Side-chain requirements for a minibinder against L-fuculose phosphate aldolase

The site on L-fuculose phosphate aldolase from Thermococci posed a mixed chemical problem: a binder had to cover nonpolar side chains on the target's strands while accommodating the charges and exposed backbone around them. Variants of a 65-residue minibinder were compared one at a time with the current lead, the best design up to that point. All structures and binding effects described here were computed, and none was measured.

Target sequence: MRTAKAQLVKYSRKAHERGLTAAFGGNLSIRVGDLVFIKATGSVMDEMTPEQVAVVALDGRQISGVKPSSEYRLHLAVYRERPDVKAIAHLHPPYSIVASALLTGELPILTPEAEIYLGKIPIAPFRPAGTEELAEVVAEKIREADAVLMERHGIVTVGRSLREAFYKAELVEESAKLWYLSRK

Starting binder sequence: SLGGTPEEQEARAQNADRAMEFIALVRFENISEEAKQAVIAQIRKLAELVDPDDKVEILRQVAQL

Backbone model:
């Protein structure tokens, strides 16, 4: 369980199990220096294997024979913006997606735990998936935050480990759920 | 021996694990020569961030790639 590939498999399956993504949606990554381990294109998080992990360089070159997720540009842009970040979770949790459609600016924080571990949660404007435009708006928001909602799409969370990025994703979804439930 | 805090020891152990993971990638995956050299460069950077015994073993294996 110590390899980057094994960690990606573990947390990808856990993300599906916890309802943070479905079908082909979502992709996790781990950065090691100038190289990034990332979910391969066409793989399913619930059925992911170590052979379905791609490697790309920060400059965009494909290193592995296996092709990276069509959303790899988003991951690379965040890593370039945040040299301190070593792992990224991009997921499609339903309450967060609803919140991203109903709110502008940022998601209100309702709990001390989310305040401590996330701080603010800005909302990036809609851009088409897999584009440089999406990568740019997410990278802009991640400058001063560890979590971003993506309008009508999903979330991005960052950490110094995949475990940390994953726990932040759980906190984002819980925060969105609490916000939605608190509405009147 | 470098010793250090438990956190520093864990970081060096993780760097050694990552170096071995990249060695396996070069050894067992069919990748281009350009990609192979990029991975080897990363392995060498990691080798500077591990305990001395691990560095010796990592560089020994790199020489066989």
């Amino acid at each position: 369980m110590r390899t980057a590939k094994a960690q990606l498999v573990k947390y990808s399956r856990k993300a599906h199990e916890r309802g943070l993504t479905a079908a082909f949606g979502g992709n996790l990554s781990i950065r090691v220096g100038d190289l990034v381990f990332i979910k391969a294109t066409g793989s399913v998080m619930d059925e992911m294997t170590p052979e379905q992990v791609a490697v790309v360089a920060l400059d965009g070159r494909q290193i592995s024979g296996v092709k990276p997720s069509s959303e790899y540009r988003l991951h690379l842009a965040v890593y370039r913006e945040r040299p301190d970040v070593k792992a990224i979770a991009h997921l499609h949790p339903p309450y967060s997606i609803v919140a991203s459609a109903l709110l502008t600016g940022e998601l209100p924080i309702l709990t001390p735990e989310a305040e401590i571990y996330l701080g603010k949660i800005p909302i990036a404007p809609f851009r088409p998936a897999g584009t440089e435009e999406l990568a740019e708006v997410v990278a802009e928001k991640i400058r001063e935050a560890d979590a971003v909602l993506m309008e009508r799409h999903g979330i991005v969370t960052v950490g110094r480990s995949l475990r940390e990025a994953f726990y932040k994703a759980e906190l984002v979804e819980e925060s969105a759920k609490l916000w939605y439930l608190s509405r009147k | 021996s470098l010793g250090g805090t438990p956190e520093e020891q864990e970081a060096r152990a993780q760097n050694a694990d990552r170096a071995m993971e990249f060695i396996a990638l070069v050894r067992f995956e069919n990748i281009s020569e350009e990609a192979k050299q990029a991975v080897i460069a990363q392995i060498r950077k990691l080798a500077e961030l591990v305990d001395p015994d691990d560095k010796v073993e990592i560089l020994r294996q790199v020489a066989q790639l």

Round 1 tested Asp17Tyr in the binder's first helix, where the aspartate lay against target Arg2 and formed a salt bridge with it. As a result of the mutation, much of the predicted affinity was lost. The binder adopted a different pose, in which Tyr17 had no lasting partner. A bulky, neutral ring probably could not replace the charge pair.

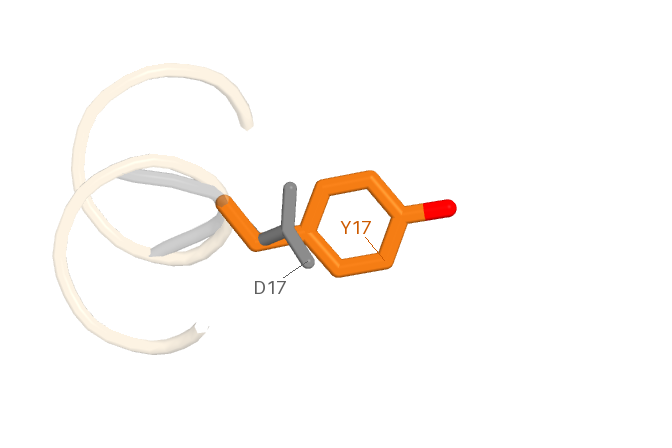
Asp17Tyr, with the old side chain in gray and the new one in orange; target residues, blue in close-ups, are too distant to appear here. The close-ups each come from a single predicted structure, whose polar contacts are dashed; the text counts only contacts that most of the models share.

Round 2 introduced Ile31Arg into a binder loop, where the isoleucine rested against target Ser64. The computed verdict was a severely impaired binder. No reliable placement on the target emerged, suggesting that a long, charged chain suited this contact less than a compact nonpolar one.

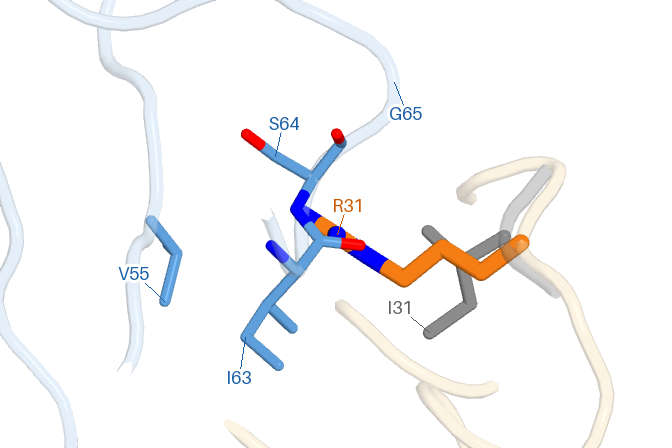
Ile31Arg with target Val55, Ile63, Ser64 and Gly65.

Round 3 made Val39Met in the binder's second helix, at a valine that only grazed target Leu35 and Ile63. The variant showed greatly reduced binding in the prediction and had no well-defined pose. Such slight contacts did not explain the loss, although the longer methionine may have lacked room.

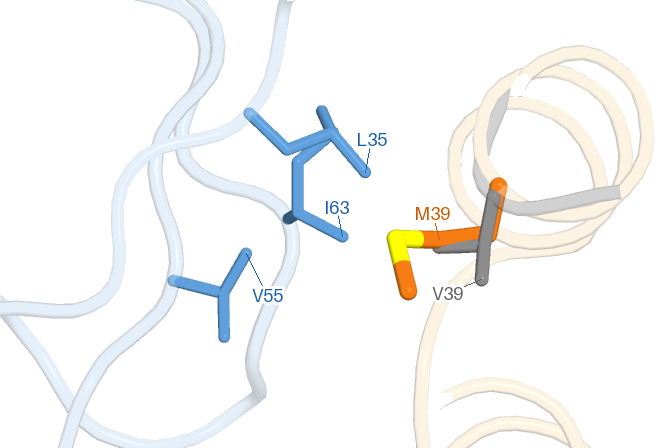
Val39Met with target Leu35, Val55 and Ile63.

In round 4, Phe22Asn replaced a first-helix ring that covered target Val32, Leu35 and Phe37. Modelled affinity fell sharply as a result, and the binder could not be placed with confidence. A small polar amide presumably could not cover this hydrophobic strand surface.

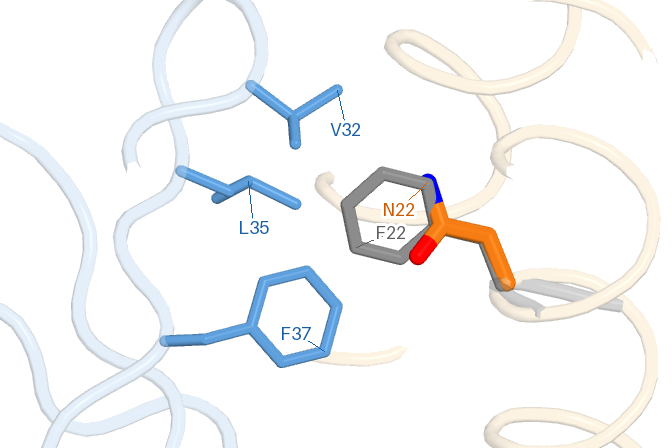
Phe22Asn with target Val32, Leu35 and Phe37.

Round 5 examined Gln42Phe in the second helix. The glutamine lay against target Gly33 and Leu35 and hydrogen-bonded to the backbone of target Asp34. The prediction was a much poorer binder, with no dependable pose. Phenylalanine cannot form that hydrogen bond, and its ring may have fitted badly against the target loop.

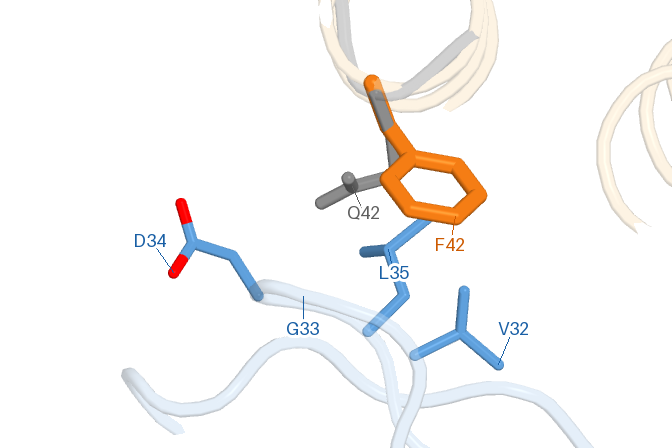
Gln42Phe with target Val32, Gly33, Asp34 and Leu35.

Round 6 changed the same loop-contacting glutamine through Gln42Arg. This variant showed far weaker predicted binding. The binder moved, leaving Arg42 against target Pro94 and near the like charge of target Lys177. Both results at this position suggested that the original site favored a neutral amide of glutamine's size.

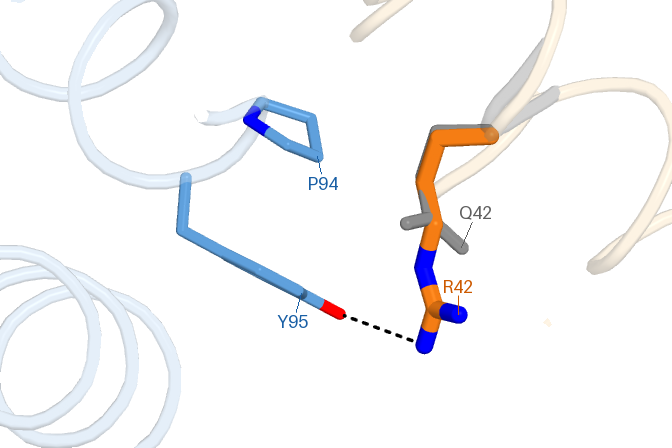
Gln42Arg with target Pro94 and Tyr95.

Round 7 tested Glu21Phe in the first helix. The glutamate touched target Thr3, Ala4 and Phe37 and hydrogen-bonded to the backbone of target Ala4 and Lys5. The mutation cost much of the computed affinity and left the pose uncertain. The carboxylate probably capped exposed backbone NH groups at the start of the target helix, which a phenyl ring cannot do.

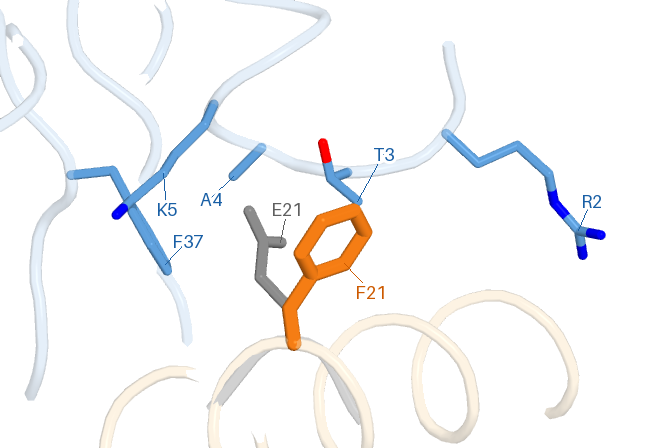
Glu21Phe with target Arg2, Thr3, Ala4, Lys5 and Phe37.

In round 8, Glu21Asn exchanged that backbone-bonded glutamate for another polar residue. The modelled verdict was a strongly impaired binder, without a settled position on the target. Polarity alone appeared insufficient, since asparagine lacks both the reach and the charge of glutamate.

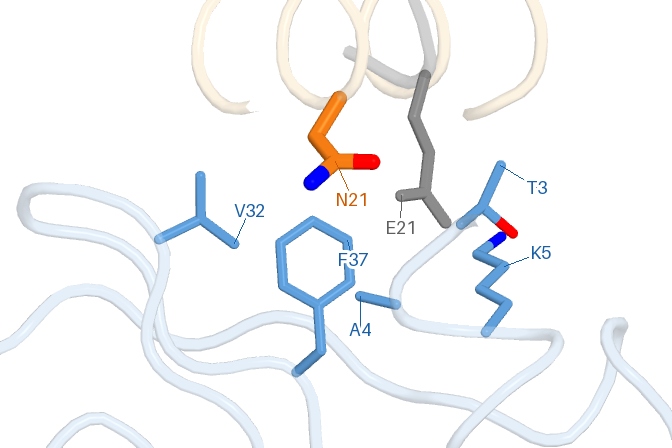
Glu21Asn with target Thr3, Ala4, Lys5, Val32 and Phe37.

Round 9 made Lys45Arg in the second helix, where the lysine formed a salt bridge with target Asp34. The variant showed a large reduction in predicted binding. The pose changed, and Arg45 merely brushed target Pro94. Because the charge was conserved, side-chain shape may have mattered, but the contacts gave no clear explanation.

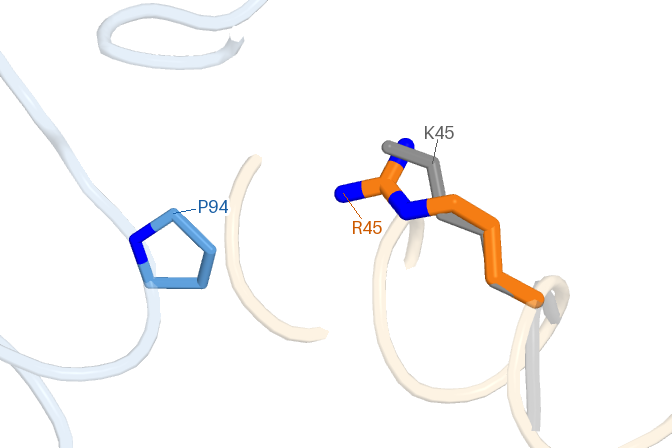
Lys45Arg with target Pro94.

Round 10 returned to the loop isoleucine beside target Ser64 with Ile31Glu. Expected affinity dropped steeply, and no trustworthy pose was found. As a negative side chain fared like the positive one, the sign of the charge was unlikely to be the cause.

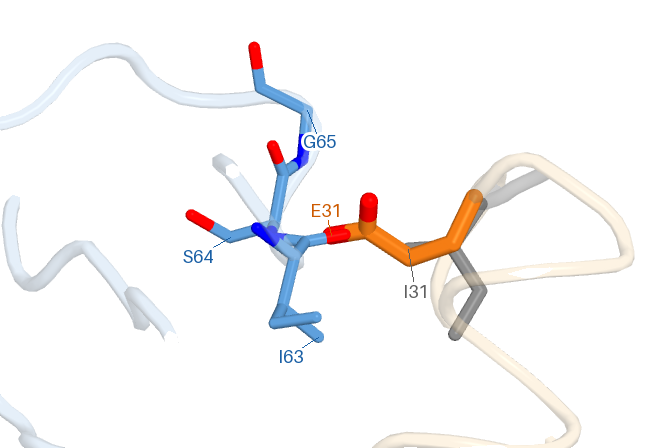
Ile31Glu with target Ile63, Ser64 and Gly65.

In round 11, Ile31Gln placed a neutral amide at the same contact with target Ser64. The prediction was again a far weaker binder of uncertain placement. All three replacements were more polar and flexible than isoleucine, pointing to a need for its branched hydrocarbon, either at the interface or in shaping the binder loop.

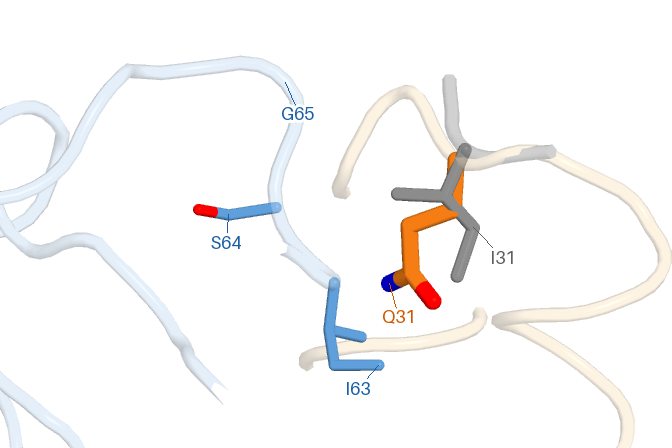
Ile31Gln with target Ile63, Ser64 and Gly65.

Round 12 tested Glu21Leu, at the glutamate that touched target Phe37 and bonded to the target helix backbone. The variant showed much weaker computed binding and no reliable pose. Leucine offers packing surface but no hydrogen-bond acceptor, so this result also supported a role for a carboxylate at glutamate's reach.

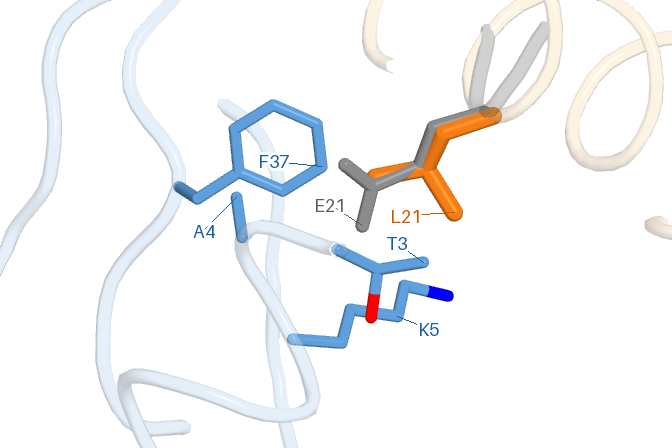
Glu21Leu with target Thr3, Ala4, Lys5 and Phe37.

Round 13 introduced Arg18Met in the first helix, where the arginine hydrogen-bonded to target Gln7 and leaned on target Val32. As a result, predicted affinity was greatly diminished, and the binding arrangement became unclear. Methionine presumably gave up the hydrogen bond without enough packing in return. The starting design remained the current lead.

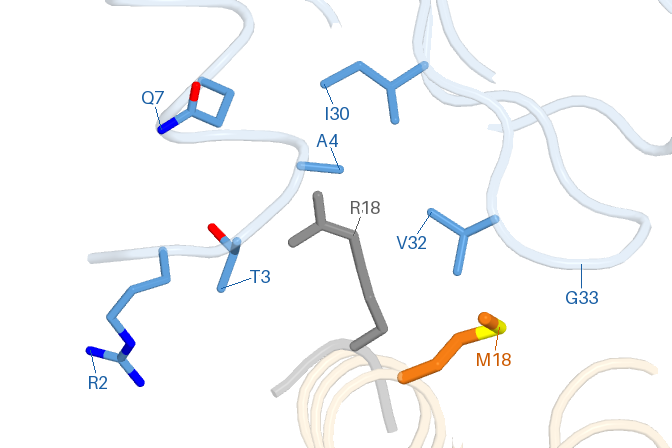
Arg18Met with nearby target residues, including Ala4, Gln7, Ile30 and Val32.

Round 14 made Leu25Ile in the first helix, at a leucine that contacted target Val55. The computed verdict was a greatly improved binder, which became the current lead. Ile25 lay against target Lys5 and Phe37 instead. Moving the branch closer to the backbone probably fitted the side chain better to the target ring that binder Glu21 and Phe22 also touched.

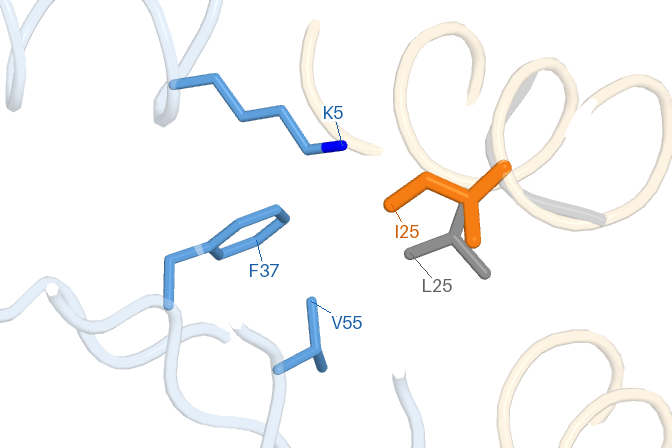
Leu25Ile with target Lys5, Phe37 and Val55.

Round 15 added Arg18Phe to this lead, in which the arginine touched target Ala4 and Val32 and hydrogen-bonded to target Gln7. The variant showed improved predicted binding and was carried forward. Phe18 kept both nonpolar contacts, while binder Gln14 took up a hydrogen bond to target Gln7. Binder Gln14 and Asp17 also gained hydrogen bonds to the backbone of target Arg2, although binder Ile25 lost contact with target Lys5. A rigid ring may have filled this spot better than flexible arginine or methionine. However, methionine had been tested without Leu25Ile, so the two replacements were not directly comparable.

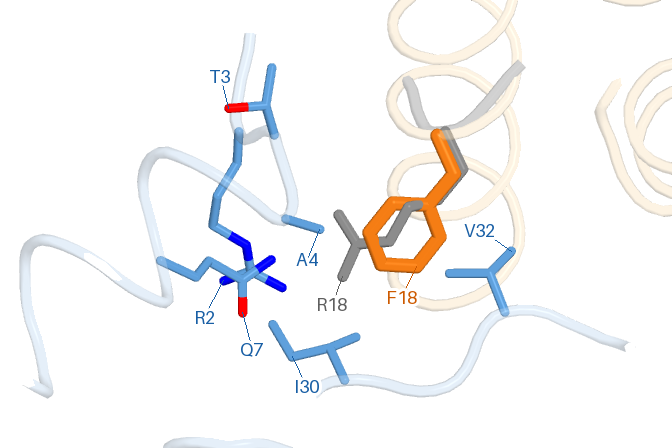
Arg18Phe with nearby target residues, including Arg2, Ala4, Gln7 and Val32.

Round 16 tested Met20Gln in the first helix, where the methionine made only marginal contact with target Met1. Predicted affinity was essentially neither gained nor lost, and the current lead was retained. Gln20 had no persistent target contact, suggesting that this position contributed little to the interface.

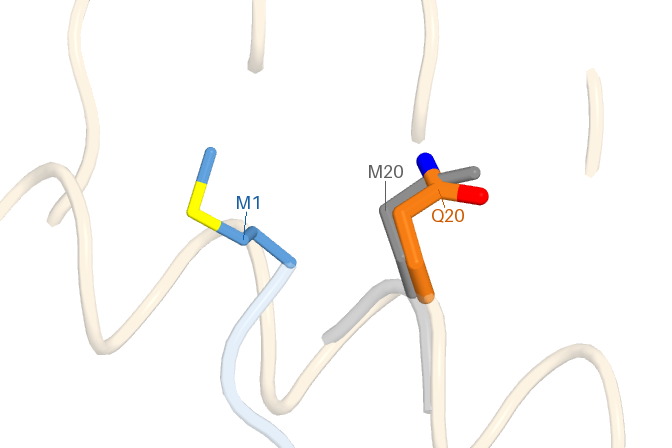
Met20Gln with target Met1.

The best design overall was Leu25Ile + Arg18Phe, which had a confidently modelled interface and was predicted to bind far better than the starting design.

Final binder sequence: SLGGTPEEQEARAQNADFAMEFIAIVRFENISEEAKQAVIAQIRKLAELVDPDDKVEILRQVAQL

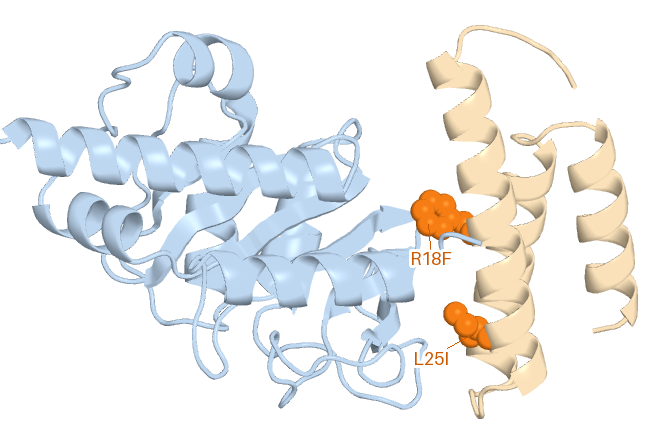
The final complex, with the target in pale blue, the binder in pale orange and the side chains from Leu25Ile + Arg18Phe as orange spheres.

Taken together, the predictions favored a closely fitted nonpolar center on the binder's first helix: an aromatic ring at position 22 over target Val32, Leu35 and Phe37, another at 18 against target Ala4 and Val32, and isoleucine at 25 against target Phe37. Around it, they favored polar groups of specific length. These were glutamate at 21 for the backbone of target Ala4 and Lys5, glutamine at 42 and lysine at 45 for the backbone and charge of target Asp34, and aspartate at 17 beside target Arg2. In the final model, binder Asp17 bonded to that arginine's backbone and binder Glu10 supplied the salt bridge. Binder Glu29 and Glu34 paired with target Lys5 and Arg61, but, like Glu10 and Gln14, they were never varied.

The predictions disfavored polar replacements for binder Phe22 or Ile31, methionine at 18 or 39 in the starting design, and aromatic rings in place of the polar contacts at 17, 21 and 42. Shape appeared to matter alongside chemical class, since the conservative mutations Leu25Ile and Lys45Arg moved predicted binding strongly in opposite directions.